User: My target is a bacterial DUF488 domain-containing protein: MLKLKRVYDGVSQQDGKRILVDGVWPRGIKKEDLEHDEWYKDIAPSADLRKWFDHDADKWEEFKKKYKKELKNQKELVDKIKEDADGHNVTLLYAAKETEHNQAVVIKEYIDGK

My starting design is an antibody Fv: VH: QVQLQESGPGLVKPSETLSLTCTVSGFSVRLNRLHWVRQAPGKGLEWLGVIESGETTYYNTPFTSRLTISVDTSKNQFSLKLSSVTAADTAVYYCARFRIQYFAHWGQGTLVTVSS VL: EIVLTQSPDFQSVTPKEKVTITCRASQSVSSYLHWYQQKPDQSPKLLIKHATTLESGIPSRFSGSGSGTDFTLTINSLEAEDAATYYCQQSNNYPFTFGQGTKLEIK

Folding the sequences together gives this model.
Amino acid sequence: MLKLKRVYDGVSQQDGKRILVDGVWPRGIKKEDLEHDEWYKDIAPSADLRKWFDHDADKWEEFKKKYKKELKNQKELVDKIKEDADGHNVTLLYAAKETEHNQAVVIKEYIDGK
Amino acid sequence: QVQLQESGPGLVKPSETLSLTCTVSGFSVRLNRLHWVRQAPGKGLEWLGVIESGETTYYNTPFTSRLTISVDTSKNQFSLKLSSVTAADTAVYYCARFRIQYFAHWGQGTLVTVSS
Amino acid sequence: EIVLTQSPDFQSVTPKEKVTITCRASQSVSSYLHWYQQKPDQSPKLLIKHATTLESGIPSRFSGSGSGTDFTLTINSLEAEDAATYYCQQSNNYPFTFGQGTKLEIK
């Protein structure tokens, strides 16, 4: 099962495999303090796309379309997440305060076939 | 540098409560999963339980009615209480940091003897 | 509860020999199976994580293999310092469990 969680929220065994999907390290967390199995830095949105989006909710639907195009170039990482989530919990970790309009939501939609 | 150190009484009377503290440095108890494991003399390792972030706890089945694990974030410590002890609870008690699905760091252990 | 059964319980071994210790899980633990070494009066020490990955600072004579239910720890050329008790441990599900241990002694 593919799940989403902020890096600042608690760690649970139900998280399963924990994968950081931010392009930069989360602010305010030492590397030894963030429990994560992988940091898929390259799956994150491009810097240009992230800057253009700038957390603007009015741009959300267009951001999803543009980011899903970028995800097509990350087949190896997407396939690893899909394989790991088949029969096991996988949690995508993200730092953004916005829980509904972030890159982790789009990765989940992409993998779920939406 | 990561360190864990168990402390508490080495001798506990039957039927009383065993109480231990683990003092940690080099990481925050708030963002980590913190476990207790014990080993009776000449025996194997036995997992007791965990406190996860948000103070959710999970205990091994034999201990669900007697075990309490708690955290004190202001002191960067976590603790174990085991009630109604018997001689069968005599063991070396370890605190351990669980990370990326394995125990990377262990305290040195403290022997607790349950005896009249 | 996932039971881990190690084999053998005890083995007396000659230096330079290859040693194989097995761990069988009562149900699949995927790759969430880890190996620890414990010497007398010491805390356990991580050797192998995620079934096959050697922990930093551990000699290359140690290796791990397997997935699912059947796992193996191998010491390819035993050294005297390897006399210890070895434990497998699963972290797939709570409660976490350890194998009963395998004690290696030097002949």
């Amino acid at each position: 099962m593919l799940k989403l969680k902020r890096v600042y929220d608690g760690v649970s065994q139900q998280d399963g495999k924990r994968i950081l999907v931010d392009g930069v390290w989360p602010r305010g967390i030492k590397k030894e303090d963030l429990e994560h199995d992988e940091w898929y830095k390259d799956i994150a949105p491009s810097a240009d796309l992230r800057k253009w989006f700038d957390h603007d909710a009015d741009k959300w639907e267009e951001f999803k379309k543009k980011y899903k195009k970028e995800l097509k170039n990350q087949k190896e990482l997407v396939d690893k997440i899909k394989e790991d989530a088949d029969g096991h919990n996988v949690t995508l970790l993200y730092a953004a305060k916005e829980t509904e309009h972030n890159q982790a939501v789009v990765i989940k939609e992409y993998i779920d076939g939406k | 540098q990561v360190q864990l150190q168990e402390s508490g009484p080495g001798l506990v009377k039957p039927s009383e409560t065993l109480s231990l503290t683990c003092t940690v440095s080099g990481f925050s108890v708030r963002l980590n999963r913190l476990h207790w494991v014990r080993q009776a003399p000449g025996k194997g390792l036995e997992w007791l339980g965990v406190i996860e972030s948000g103070e959710t706890t999970y205990y091994n089945t034999p201990f669900t009615s007697r075990l309490t694990i708690s955290v004190d974030t202001s002191k960067n410590q976590f603790s174990l209480k085991l009630s109604s002890v018997t001689a069968a609870d005599t063991a070396v008690y370890y605190c351990a940091r669980f990370r990326i699905q394995y125990f990377a760091h262990w305290g040195q252990g403290t022997l607790v003897t349950v005896s009249s | 509860e996932i039971v881990l059964t190690q084999s053998p319980d005890f083995q007396s071994v000659t230096p330079k020999e290859k040693v194989t210790i097995t761990c069988r899980a009562s149900q699949s633990v995927s790759s969430y199976l880890h190996w620890y070494q414990q010497k007398p009066d010491q805390s356990p020490k991580l050797l192998i994580k995620h079934a096959t990955t050697l922990e930093s600072g551990i000699p290359s004579r140690f290796s791990g293999s397997g997935s699912g239910t059947d796992f193996t720890l191998t010491i390819n050329s035993l050294e005297a310092e390897d006399a210890a008790t070895y434990y497998c441990q699963q972290s797939n599900n709570y409660p976490f469990t350890f194998g009963q241990g395998t004690k290696l002694e030097i002949k």

How does it sit on the target?

Expert: The structures and binding effects here, however plausible, are computed rather than measured. Numbering runs sequentially along each chain.

Heavy R33 in CDR-H1 rests on target V11, hydrogen-bonds to target Q13 and forms a salt bridge with target E35. In CDR-H2, heavy E52 hydrogen-bonds to target S12 and the Q13 backbone. CDR-H3 lies along target E32 and E35 to D37, while light S91, Y94 and F96 gather around target Q13.

User: Rank heavy G26H/N32K against the start: which binds more strongly?

Expert: The start is predicted to bind more strongly. Both original CDR-H1 residues graze target E32, and heavy N32 also brushes target D33. Lysine might seem suited to these acids, but the variant cannot be placed reliably, so contacts don't explain the loss.

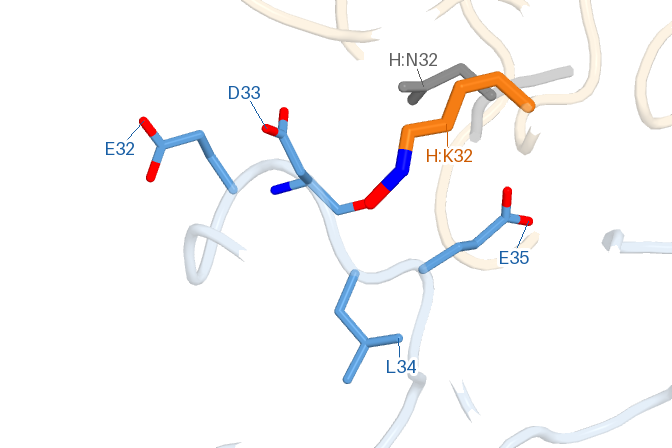
Heavy N32K beside target E32 to E35, with the old side chain gray, the new one orange and target residues blue. The close-ups each come from a single predicted structure, whose polar contacts are dashed; some don't hold up in repeat predictions, and the text doesn't count them.

User: I'm worried heavy R33S/E52R with light Y32F might wreck binding. Should I be?

Expert: Yes, binding is predicted to worsen greatly, and no dependable pose emerges. Serine cannot reproduce heavy R33's salt bridge, and arginine replaces heavy E52's hydrogen-bond acceptors with donors. Those seem likelier causes than changing light Y32, which has no stable target contact.

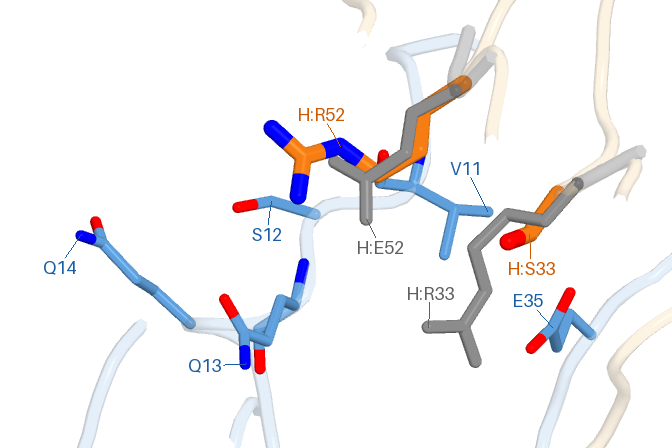
Heavy R33S/E52R near target V11, S12, Q13 and E35.

User: Would ordering heavy F98M/R99F give me a better binder?

Expert: Yes, a better one by prediction, and it becomes the current lead. In CDR-H3, heavy R99 lies against only target E32, whereas phenylalanine spans target E32 to E35, perhaps because its flat ring fits that stretch. Heavy 98 stays marginal. Heavy I100 gains packing on target E35 and the light N92 backbone bonds to target Q13, though heavy S28 loses its bond to target D33.

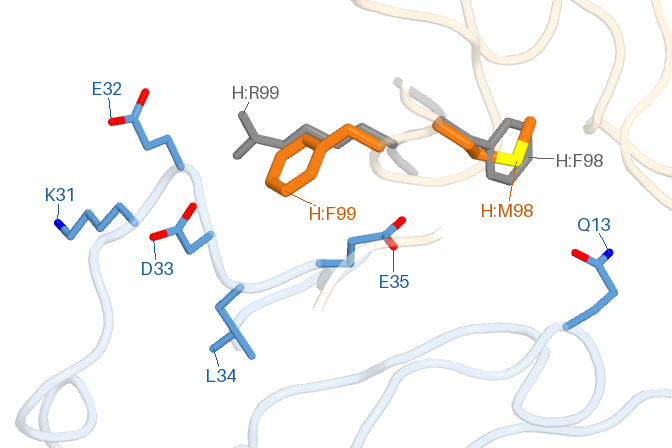
Heavy F98M/R99F with target Q13 and K31 to E35.

User: How would you describe the impact of heavy R33Y/M98V?

Expert: Strongly negative, the predictions say. The variant has no trustworthy pose. Heavy M98 only skims target E35, so the likelier cost is at heavy 33, where tyrosine lacks the charge to pair with that glutamate.

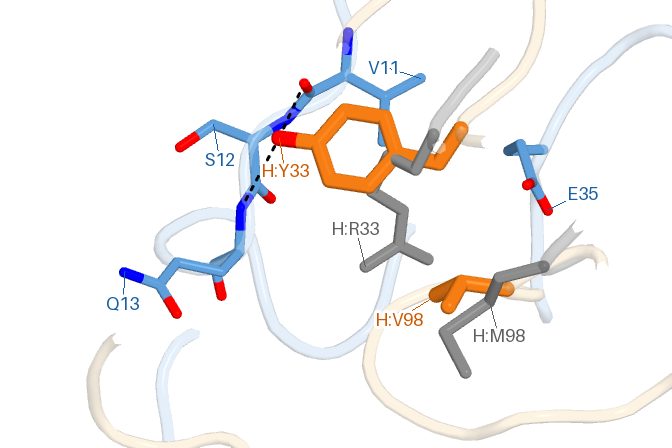
Heavy R33Y/M98V near target V11, Q13 and E35.

User: Which binds more strongly, heavy F99K with light F96L or the current lead?

Expert: The current lead, as modelled. Heavy K99 trades broad packing for a salt bridge with target E32, and shrinking light F96 in CDR-L3 removes its contact with target Q13. Light N92's bond to that glutamine also goes. One ion pair apparently cannot repay these losses.

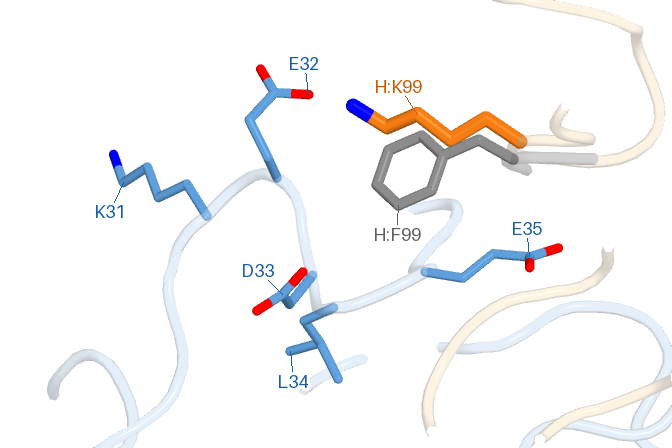
Heavy F99K beside target K31 to E35.

User: Should I worry that heavy S53I/F99R/Q101F might wreck binding?

Expert: Yes, predicted binding falls sharply. In the current lead, heavy S53 touches target G10 and bonds to the V11 backbone, heavy F99 covers target E32 to E35, and heavy Q101 grazes target Q13 and E35. Two polar side chains turn hydrophobic and a ring gives way to a charge, but without a reliable pose the blame cannot be divided.

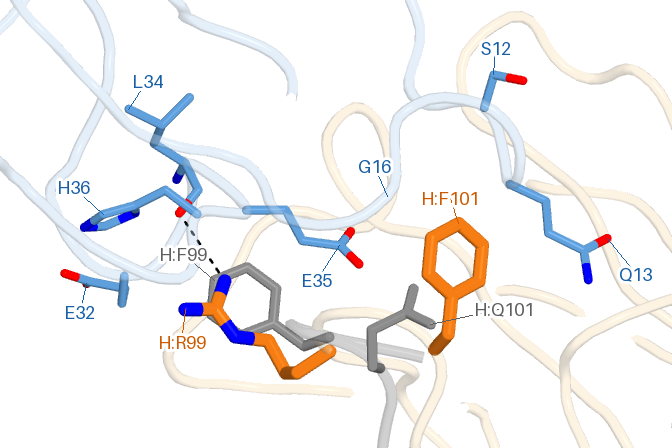
Heavy F99R/Q101F near target Q13, E32, L34 and E35.

User: Would heavy F27L/I100L get me a better binder than I have now?

Expert: Yes, a much better one is predicted, and it becomes the current lead. Heavy F27 has no lasting contact, while leucine there settles against target E32. Heavy L100 keeps the backbone bond to target E35 and adds H36 to its packing on E35 and D37.

Heavy V2 now meets target E32, and heavy S28 and R30 bond to target D33 and Y8 respectively, although heavy F99 retains only target E35. This suggests CDR-H1 seats better, but neither mutation is tested alone.

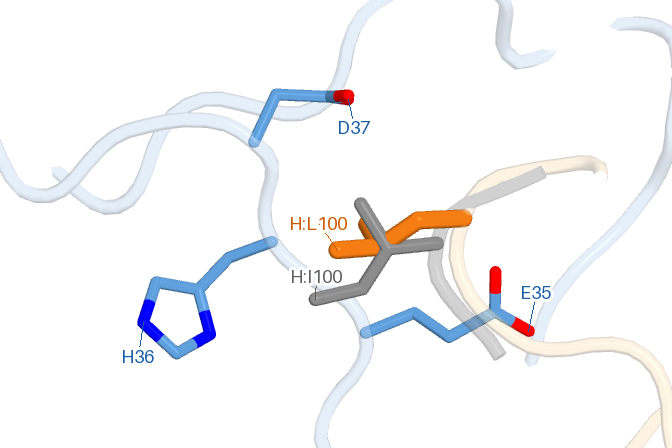
Heavy I100L beside target E35, H36 and D37.

User: What impact does heavy R33N with light N93D have?

Expert: A very negative one is expected. Heavy N33 still touches target V11 but loses the Q13 hydrogen bond and E35 salt bridge. Light 93 merely brushes target Q13 either way, so arginine's reach and charge are probably what is missed.

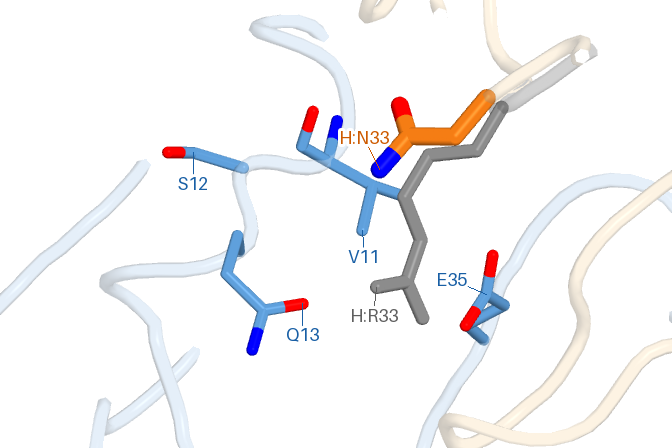
Heavy R33N with target V11, S12, Q13 and E35.

User: Rank heavy S28N/N32H/S53Q against the current lead.

Expert: The variant appears stronger in the predictions and becomes the current lead. Heavy 28 keeps its backbone bond to target D33, and heavy H32 adds packing to its position's hydrogen bond with that aspartate. The longer heavy Q53 bonds to the target backbone at D9 instead of V11, and lies across G10 and V11. Heavy L31 also gains contact with target G10 and a backbone-to-backbone bond with V11. The credit may be shared.

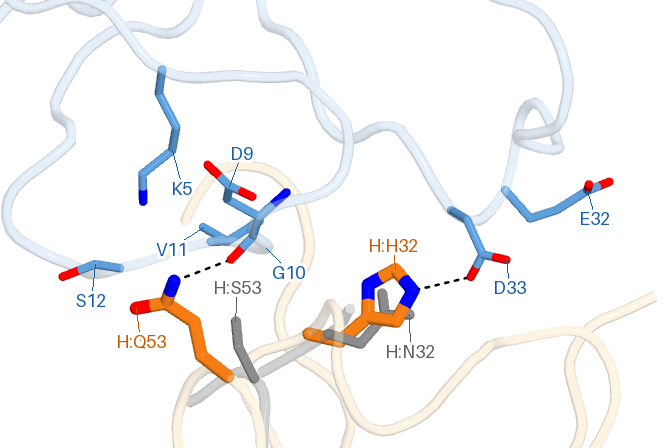
Heavy N32H/S53Q near target D9, G10, V11 and D33.

User: I'm worried about heavy L31N/E52H. Should I be?

Expert: Yes, binding is predicted to drop steeply, with no convincing pose. Asparagine may not match heavy L31's packing against target G10 and D33, and histidine is probably a poor substitute for the heavy E52 carboxylate at target S12 and Q13.

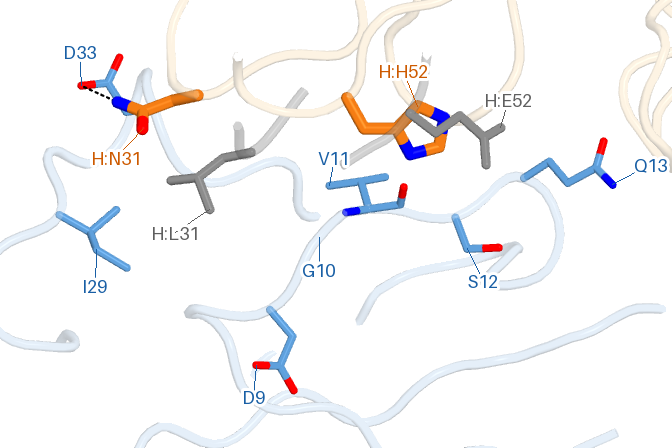
Heavy L31N/E52H near target G10, S12, Q13 and D33.

User: Would ordering heavy L27K/N28K/Q53H improve on what I have?

Expert: No, expect a far worse binder. This round replaces the leucine against target E32 and the glutamine reaching target D9, while heavy 28 holds target D33 through its backbone. The new contacts are uncertain, but lysines near an acidic patch are evidently no guarantee.

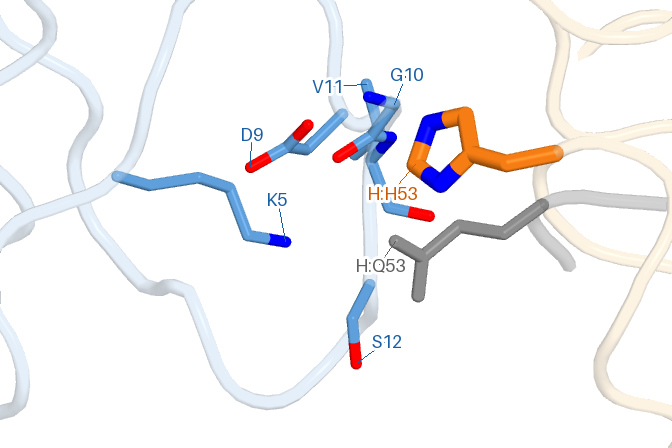
Heavy Q53H, with the variant laid onto the earlier design's pose, near target K5 and D9 to S12.

User: How would you describe the effect of heavy F99R/L100P?

Expert: Severely negative, as computed. Heavy P100 touches target R18, E35 and D37 but loses the backbone bond to E35, plausibly because proline has no amide hydrogen. Heavy R99 gives up packing on target E35 and only skims K31 and H36. The pose shifts, and heavy L27 and L31 lose contacts too.

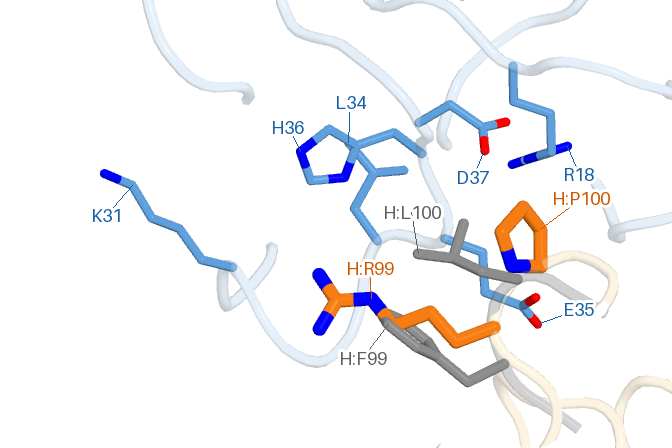
Heavy F99R/L100P with target R18, K31 and E35 to D37.

User: Which is stronger, heavy L27F/H32N/Q101R or the current lead?

Expert: The current lead, by a wide predicted margin. The two CDR-H1 reversions surrender packing on target E32 and the grip on D33. Heavy R101 loses glutamine's bond to target Q13 and just grazes G16 and E35. Heavy F99 gains packing, but heavy L31 and L100 shed contacts.

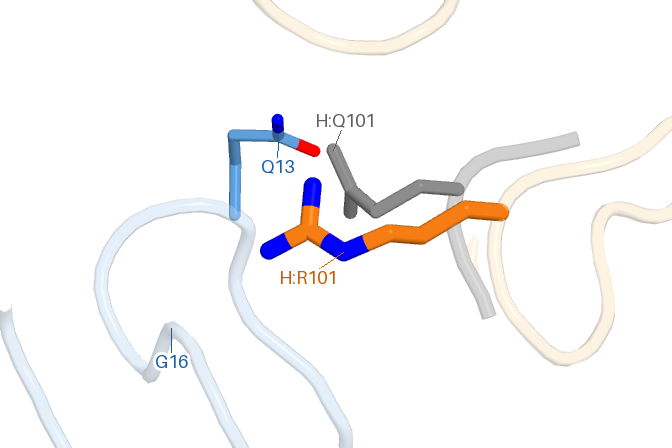
Heavy Q101R near target Q13 and G16.

User: Might heavy L27F/H32N/Q53N wreck binding?

Expert: Yes, it is predicted to be much weaker. The same reversions again loosen the hold on target E32 and D33. The shorter heavy N53 keeps only target G10, and heavy L31 loses its packing. Two rounds now suggest that heavy L27, H32 or both matter.

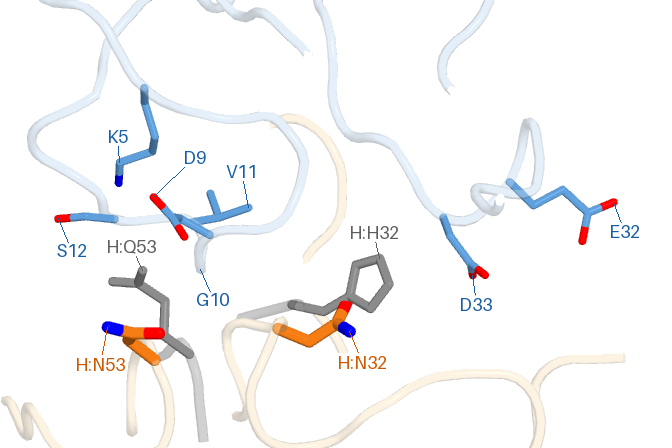
Heavy H32N/Q53N near target D9, G10, V11 and D33.

User: Would ordering heavy Q53N/L100H give me a better binder?

Expert: No, an equivalent one is predicted, so the current lead stays. Heavy N53 bonds to the target backbone at G10 instead of D9. Heavy H100 keeps the backbone bond to target E35 and packing on H36, and hydrogen-bonds to D37, perhaps offsetting its reduced packing. Tolerance of heavy N53 here also points to the reversions as the previous round's problem.

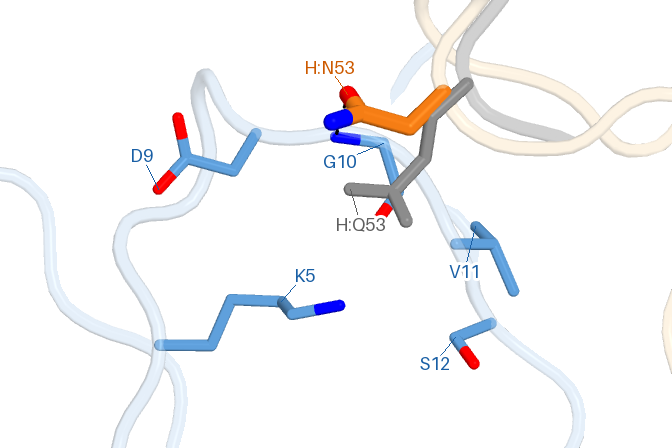
Heavy Q53N beside target K5 and D9 to S12.

User: What is the impact of heavy N28S/E52A?

Expert: Most likely a large loss in modelled binding. Heavy S28 preserves the backbone bond to target D33, but heavy A52 cannot make glutamate's bonds to target S12 and Q13, making it the likelier culprit. Heavy E55 picks up contacts with both, apparently without compensating, and heavy L27 and L31 lose contacts.

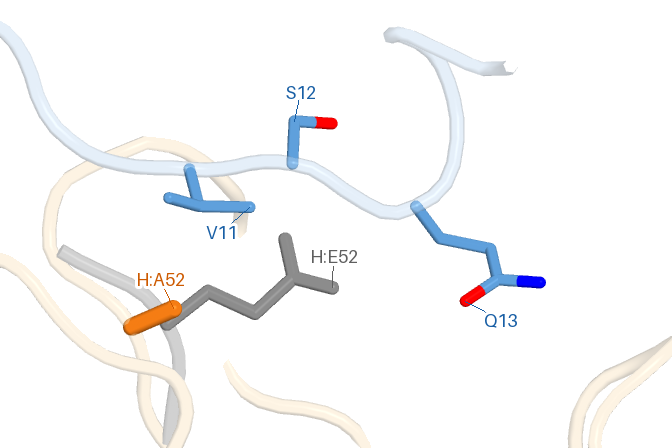
Heavy E52A beside target V11, S12 and Q13.

User: Rank heavy F99N with light N92M against the current lead.

Expert: They look equivalent in the predictions, and the current lead stays. Heavy N99 only brushes target E35, where phenylalanine packs, so the ring seems dispensable by now. Light 92 bonds to target Q13 through its backbone, which methionine does too.

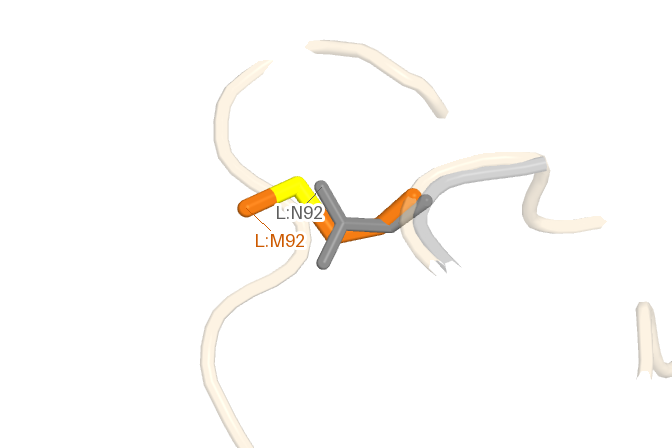
Light N92M, with no target residue close enough to be drawn.

User: Which design is best overall, and what does this target want?

Expert: Heavy F27L/S28N/N32H/S53Q/F98M/R99F/I100L, with the light chain unchanged, is predicted to bind far better than the start: VH: QVQLQESGPGLVKPSETLSLTCTVSGLNVRLHRLHWVRQAPGKGLEWLGVIEQGETTYYNTPFTSRLTISVDTSKNQFSLKLSSVTAADTAVYYCARMFLQYFAHWGQGTLVTVSS VL: EIVLTQSPDFQSVTPKEKVTITCRASQSVSSYLHWYQQKPDQSPKLLIKHATTLESGIPSRFSGSGSGTDFTLTINSLEAEDAATYYCQQSNNYPFTFGQGTKLEIK

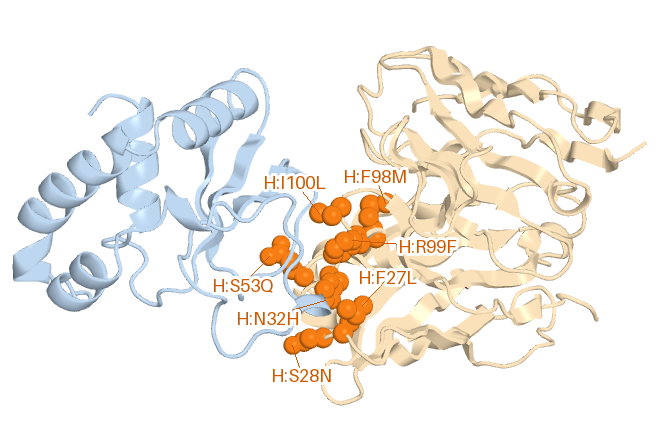
The whole final complex, target pale blue and binder pale orange, with side chains that differ from the start as orange spheres.

The predictions favor a polar core: a long cation at heavy R33 for target Q13 and E35, a carboxylate at heavy E52 for target S12 and Q13, and the rings of light Y94 and F96 against target Q13.

Around it, they favor heavy L27 and H32 packing against target E32 and D33, heavy L31 and an amide at heavy 53 along target D9 to V11, and heavy Q101 bonding to target Q13. Heavy 100 should keep its backbone bond to target E35, with leucine or histidine covering H36 and D37.

They disfavor replacing heavy R33 or E52, proline at heavy 100, and extra positive charge, notably at heavy 99. Despite the acidic site, every variant introducing lysine or arginine fares worse. Because mutations always come in groups, these single-position preferences remain inferences.